The target was an SCP2 domain-containing protein from Candidatus Marsarchaeota: MSAFTRIYVTIWLILFVSQTSKLLFPSKEWAQAFTQELEHDQDFKKVASGWAWRVVVRITELPDELAKSFGSKSIGLMLDLLNSKCVECKLVSEKEAAKIPYKLTASYNVWLKVLKQELEPYQALVTGKINLRGDLPRITRFSDAALMIVRAMAKVGCSN

The starting binder was a nanobody, numbered here sequentially along its chain: QVQLQESGGGLVQAGGSLRLSCAASGRTFGIIILGWFRQAPGTEREFVAAIFPSSGSTYYADSVKGRFTISIDKAKNTVYLQMNSLKPEDTAVYYCAATVLDDNSPSKLYWGQGTQVTVSS

The two are predicted to dock like this:
């Protein structure tokens, strides 16, 4: 690979990353980027091996414009997980999110702090700024998986 | 409910070491994360270290990496913070924290009362 080709590829990669990091949260485009991020996350793969269930990222206290657009102060990002893959990762209504037993819940502003790397994922979980809900028989694996999910979300980031 | 009791604080010279302990009691089966925080006068409480008991995974604030080690004795429901190479800026009240999950309820955060660590120059 020539020096000119390396420089050209490097410039394109910088431009591509800049465009990708401008995704609005939450959105369909953001959910797609998150699905790809999880699929290549080796730490998540280790924790999620043999795991088949649904988790919802609940976003509460949406700002007025988003709340009006979604018809609710809350929305969910549903993760349908099979082993190390998110086989479906999509926005869901608050009504749909309420039916999903494993929940990561935080306000819109807390999620933005995490996505902008102003709040570390493990700190958010330890302090309860991201609240966990799930059944006790599976809780030990859920807490480790929850951390890996939030870390992957922070890697996607946002343009908000 | 979960109760947390810290011990092991005190006065130590810079470069010295202390080991903090935090004994958890009550409904401890729901504890999913244990950690240490600290607060110096006039500042917000800041994260120091956490351990996820199920996997044994540990996490540290950048300011303490390489100097502090968190560990757990599951049989005693006790989490430890080994603090080495202490600096005057480590002076603070150290708080134990536990994130506890209960069925059909959001997870809850419990705090100890704190133990003072003072590092003299």
């Amino acid at each position: 690979m020539s020096a000119f080709t390396r420089i050209y590829v490097t410039i394109w990669l910088i431009l591509f990353v800049s465009q990708t990091s401008k995704l609005l949260f939450p959105s369909k485009e953001w959910a797609q980027a998150f699905t790809q991020e999880l699929e290549h996350d080796q730490d998540f793969k280790k924790v999620a091996s043999g795991w088949a269930w649904r988790v919802v990222v609940r976003i509460t206290e949406l700002p007025d414009e988003l709340a009006k657009s979604f018809g609710s102060k809350s929305i969910g990002l549903m993760l349908d997980l099979l082993n190390s893959k998110c086989v479906e990762c999509k926005l869901v209504s608050e009504k749909e999110a309420a039916k999903i037993p494993y929940k990561l819940t935080a306000s819109y502003n807390v999620w933005l702090k995490v996505l902008k790397q102003e709040l570390e994922p493990y700190q958010a979980l330890v302090t309860g700024k991201i609240n966990l809900r799930g059944d006790l028989p599976r809780i030990t694996r859920f807490s480790d998986a929850a951390l890996m999910i939030v870390r992957a979300m922070a890697k996607v980031g946002c343009s908000n | 409910q979960v109760q947390l009791q810290e011990s092991g604080g005190g006065l130590v010279q810079a470069g010295g070491s202390l080991r903090l302990s935090c004994a958890a009691s009550g409904r401890t089966f729901g504890i999913i994360i244990l950690g240490w925080f600290r607060q110096a006068p006039g500042t917000e409480r800041e994260f120091v270290a956490a351990i996820f008991p199920s996997s044994g995974s540990t996490y540290y604030a950048d300011s303490v990496k390489g100097r502090f080690t968190i560990s757990i004795d599951k049989a005693k429901n006790t989490v430890y913070l080994q603090m080495n190479s202490l600096k005057p800026e480590d002076t603070a009240v150290y708080y134990c924290a536990a994130t506890v999950l209960d069925d059909n309820s959001p997870s809850k955060l419990y705090w100890g009362q704190g133990t003072q660590v003072t590092v003299s120059s």

The site on the target combined a largely hydrophobic helical surface (Tyr122, Leu125, Val126, Ile139, Leu147), the acidic Asp144, and a strand and loop running from Asn131 to Leu136. All structures and effects on binding were computed, not measured.

The first round tried Phe52Met in CDR2, where the ring rested against the target's Ser143 and Leu147. The variant scored below the starting sequence, which remained the working design. Methionine touched target Asp144 and Leu147, while binder Ile32 lost contact with target Leu132. A flexible chain probably supported this interface less well than a flat ring.

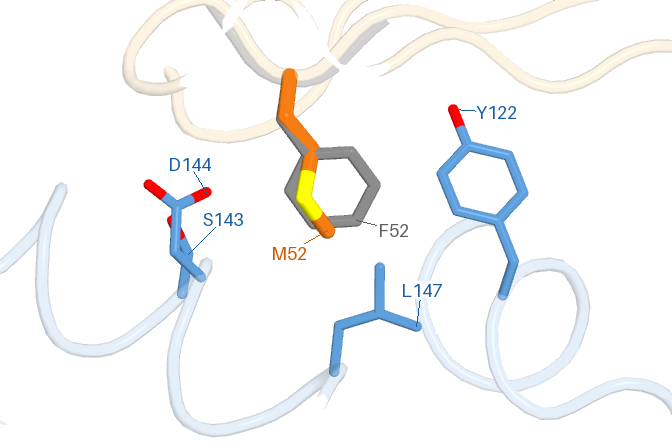
Phe52Met near target Ser143, Asp144 and Leu147, with the old side chain gray, the new one orange and target residues blue. These views use one predicted model apiece and draw its polar contacts as dashes; the text goes by what most predictions agree on, which may be fewer bonds.

Ser107Pro replaced a CDR3 serine that hydrogen-bonded to target Asn131 and Leu132 through both backbone and side chain. It was computed to be strongly unfavorable, and no reliable complex emerged. Proline has neither a hydroxyl nor an amide hydrogen, so it likely disrupted the pairing with this strand.

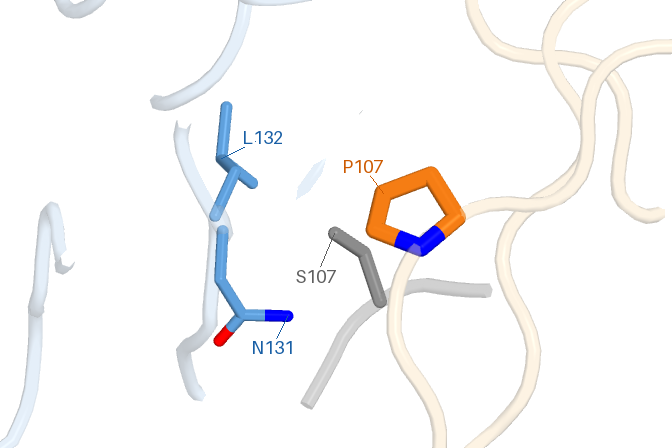
Ser107Pro beside target Asn131 and Leu132.

Ser54Asp altered a CDR2 serine that formed hydrogen bonds with target Asp144 and the backbone of Thr140. By the model, this variant was less likely to bind. Its placement was uncertain, but repulsion between the new carboxylate and target Asp144 was a plausible cause.

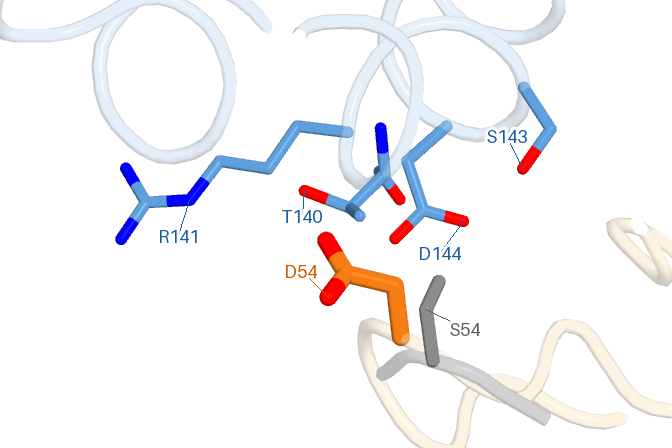
Ser54Asp near target Thr140 and Asp144.

Ser107Asn returned to the serine paired with target Asn131 and Leu132. It scored far below the working design and gave no dependable binding geometry. Polarity alone apparently did not suffice: close approach to the strand may have required serine's small size.

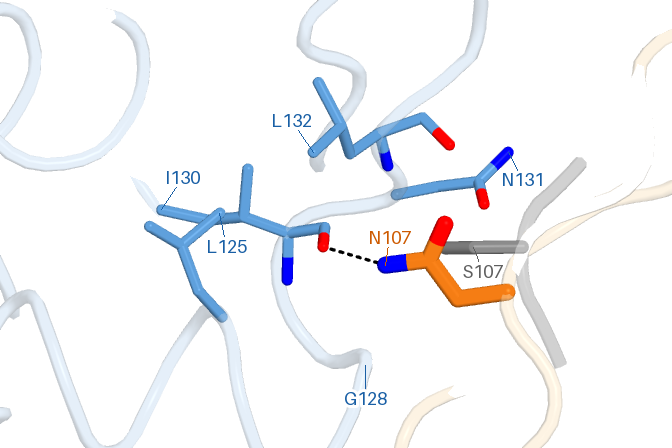
Ser107Asn with target Ile130, Asn131 and Leu132.

The next round combined Phe52Tyr, at the ring contacting target Ser143 and Leu147, with Leu109Ile, at a leucine touching target Thr127. The model judged the pair much less likely to bind and could not dock it convincingly. Either the added hydroxyl or the shifted branch could have been responsible.

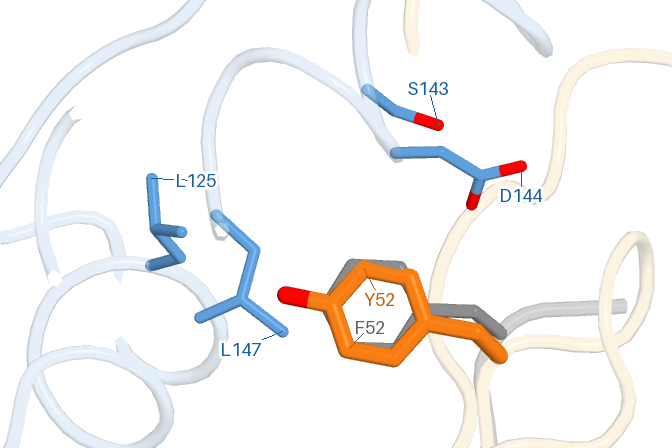
Phe52Tyr among target Leu125, Ser143, Asp144 and Leu147.

Tyr59Pro removed a CDR2 ring lying against target Tyr122 and Leu147. The mutation was computed to be unfavorable, leaving the binder's position unresolved. Proline presumably sacrificed aromatic packing and may have distorted the binder's backbone.

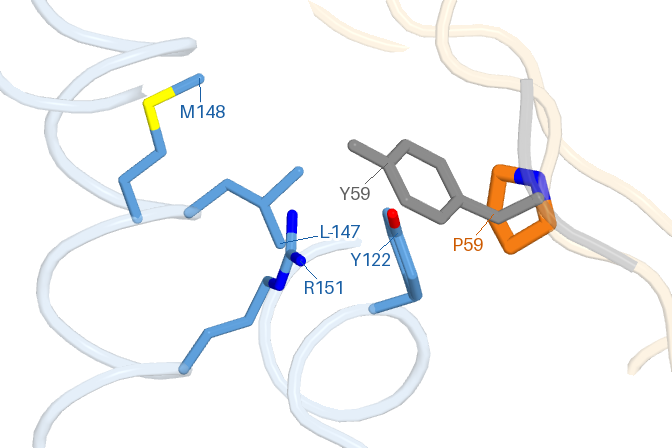
Tyr59Pro near target Tyr122 and Leu147.

Ile33Thr, Tyr59Ala and Leu101Glu came together. On the target, the isoleucine had touched Leu125 and Val126, the tyrosine Tyr122 and Leu147, and the leucine Leu132, Arg133 and Ile139. The combination scored far below the still unchanged working design and yielded no trustworthy complex. Lost hydrophobic packing was the likely reason, though no single mutation could be blamed.

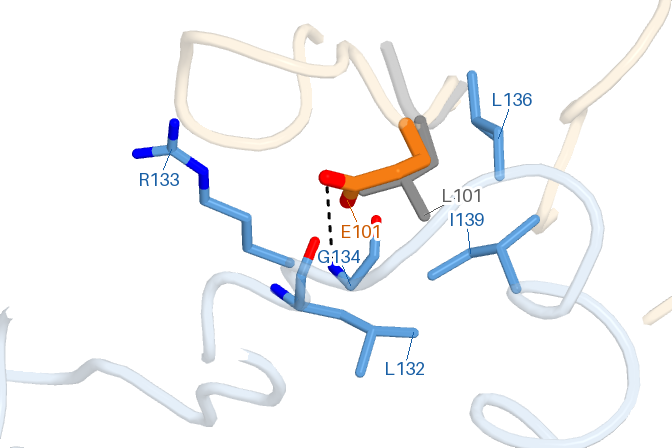
Leu101Glu near target Leu132, Arg133 and Ile139.

Ser105Arg changed a CDR3 residue that only grazed target Leu132 and Arg133. The variant scored above the working design and replaced it. Arginine stayed just as peripheral, so the contacts did not explain the gain.

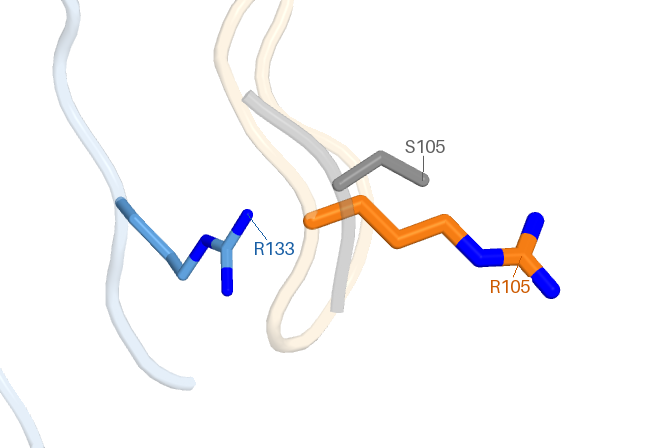
Ser105Arg beside target Arg133.

Ser54Gly, Leu101Val and Asn104Gly followed. The serine had bonded to target Thr140 and Asp144, the leucine had met target Leu132 and Ile139, and the asparagine had shared a backbone hydrogen bond with target Gly134. The set was computed to be favorable, and all three were kept. Gly54 gave up its bonds, Val101 retained only target Ile139, and binder Phe47 and Ala50 lost contact with target Val126. Gly104, however, held the Gly134 bond and added one to target Arg133. Glycine's flexibility may have let CDR3 settle against the target loop, but its contribution was not isolated.

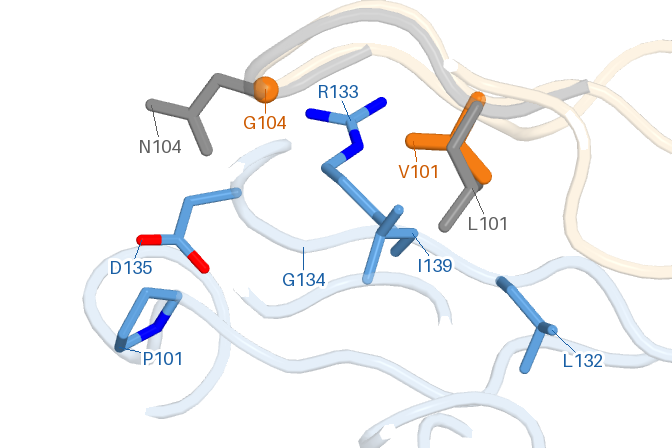
Leu101Val and Asn104Gly with target Leu132, Arg133, Gly134 and Ile139.

Pro53Val affected a CDR2 residue with no consistent target contact. Binding became more likely, by the model, and the mutation was carried forward. Valine made no persistent contact in this round either, so any benefit may have come indirectly, through loop shape.

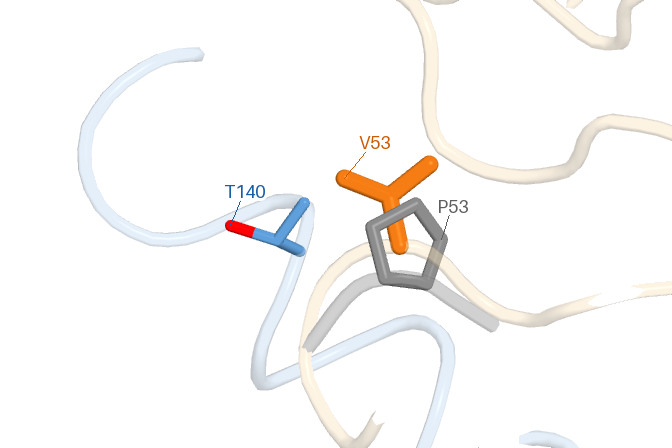
Pro53Val near target Thr140.

Another round joined Ile33Met, Val101Ile and Gly104Gln. The old residues had engaged, respectively, target Leu125 and Val126, Ile139, and Arg133 and Gly134. This variant scored far below the working design. Met33 kept the same partners and Ile101 added target Leu132 and Arg133, but Gln104 lost the Gly134 bond. Binder Ile32 and Pro106 also parted from target Thr140 and Arg133, respectively. A poorer backbone fit without glycine was one possible cause.

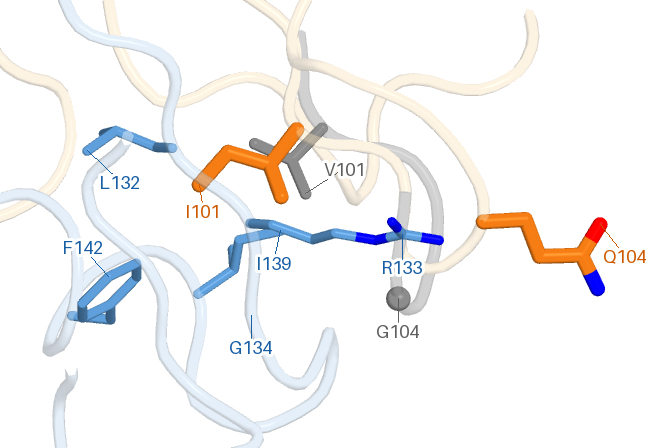
Val101Ile and Gly104Gln with target Leu132, Arg133, Gly134 and Ile139.

Ile33Lys exchanged the CDR1 side chain nestled against target Leu125 and Val126. The computed effect was strongly unfavorable, with no credible bound arrangement. Burying a charge against these nonpolar residues was probably too costly.

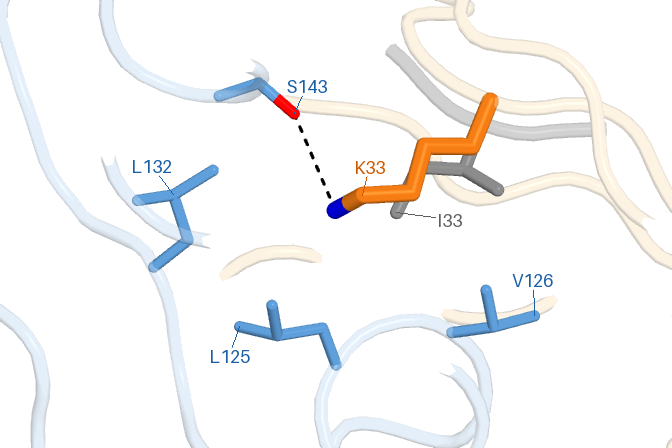
Ile33Lys facing target Leu125 and Val126.

Ile32Phe enlarged the neighboring CDR1 residue, which contacted target Leu132, Ile139, Thr140 and Ser143. The model rated it much less likely to bind, and it was set aside. The ring kept all those partners except Thr140, while binder Phe47 and Ala50 regained target Val126. These modest shifts did not account for so large a drop.

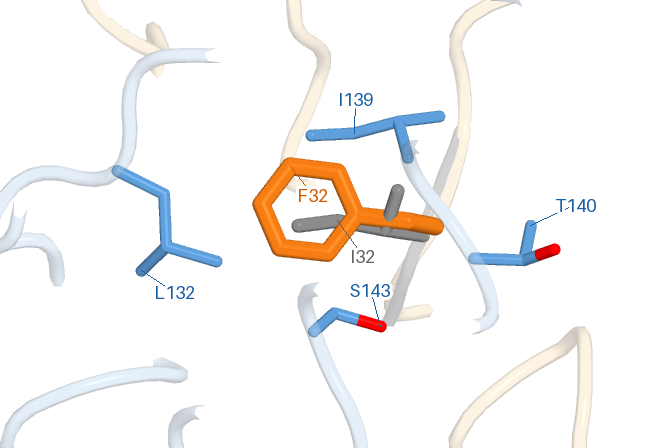
Ile32Phe among target Leu132, Ile139, Thr140 and Ser143.

Ile32Phe was then paired with Thr99Leu, which replaced a CDR3 threonine hydrogen-bonded to the backbone of target Val126. Together they scored above the working design and were adopted. Phe32 now preserved all of isoleucine's contacts, including target Thr140, and Leu99 packed against target Val126, as did binder Phe47, Ala50 and Phe52. Binder Phe37, Phe47 and Ser107 lost packing with target Val126, Gln123 and Leu132, respectively. Thr99Leu thus reversed the outcome of Ile32Phe alone, perhaps by reseating the interface around Val126. Whether the ring itself helped was unknown, since Leu99 was never tried without it.

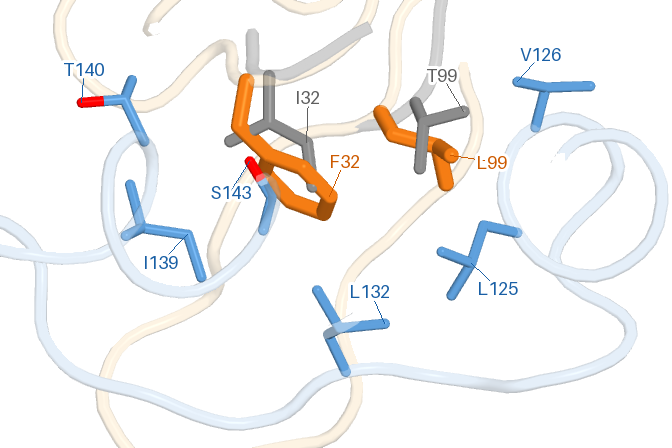
Ile32Phe and Thr99Leu with target Val126, Leu132, Ile139 and Thr140.

Val101Leu restored the original residue where valine now touched target Leu136 and Ile139. It scored about level with the working design, so valine stayed. Leucine additionally reached target Gly134 and Asp135, suggesting that extra contact along this loop added little.

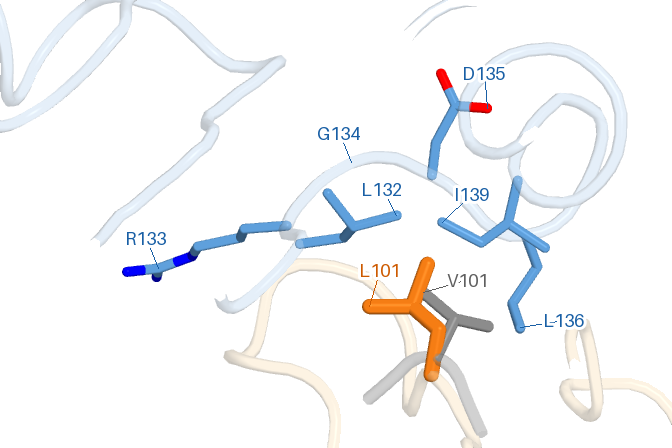
Val101Leu beside target Gly134, Asp135, Leu136 and Ile139.

The best design carried Ile32Phe, Pro53Val, Ser54Gly, Thr99Leu, Leu101Val, Asn104Gly and Ser105Arg. It scored far above the start, with a confidently predicted interface: QVQLQESGGGLVQAGGSLRLSCAASGRTFGIFILGWFRQAPGTEREFVAAIFVGSGSTYYADSVKGRFTISIDKAKNTVYLQMNSLKPEDTAVYYCAALVVDDGRPSKLYWGQGTQVTVSS

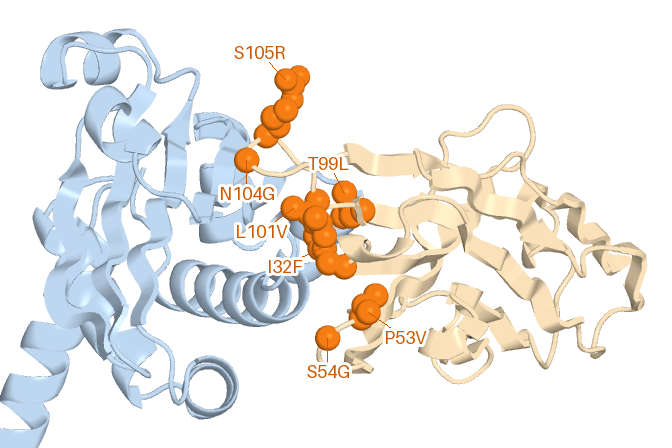
The final complex, with the target pale blue, the binder pale orange and the mutated side chains as orange spheres.

Overall, the predictions favored a binder that covered the target's helices with hydrophobic side chains: Ile33, Phe47 and Leu99 around target Val126, the rings of Phe52 and Tyr59 against target Leu147, and valine or leucine at 101 against target Ile139. Phe32 was favored only alongside Leu99. The binder's polar anchors were small, with Ser107 bonding to the target strand and Ser55 to target Asp144. Its loops fared better with Val53 and Arg105, and with glycines at 54 and 104 in combination with Val101. The predictions argued against charge at binder position 33, an acid at 54, methionine at 52, proline at 59, and replacing Ser107 with either proline or asparagine.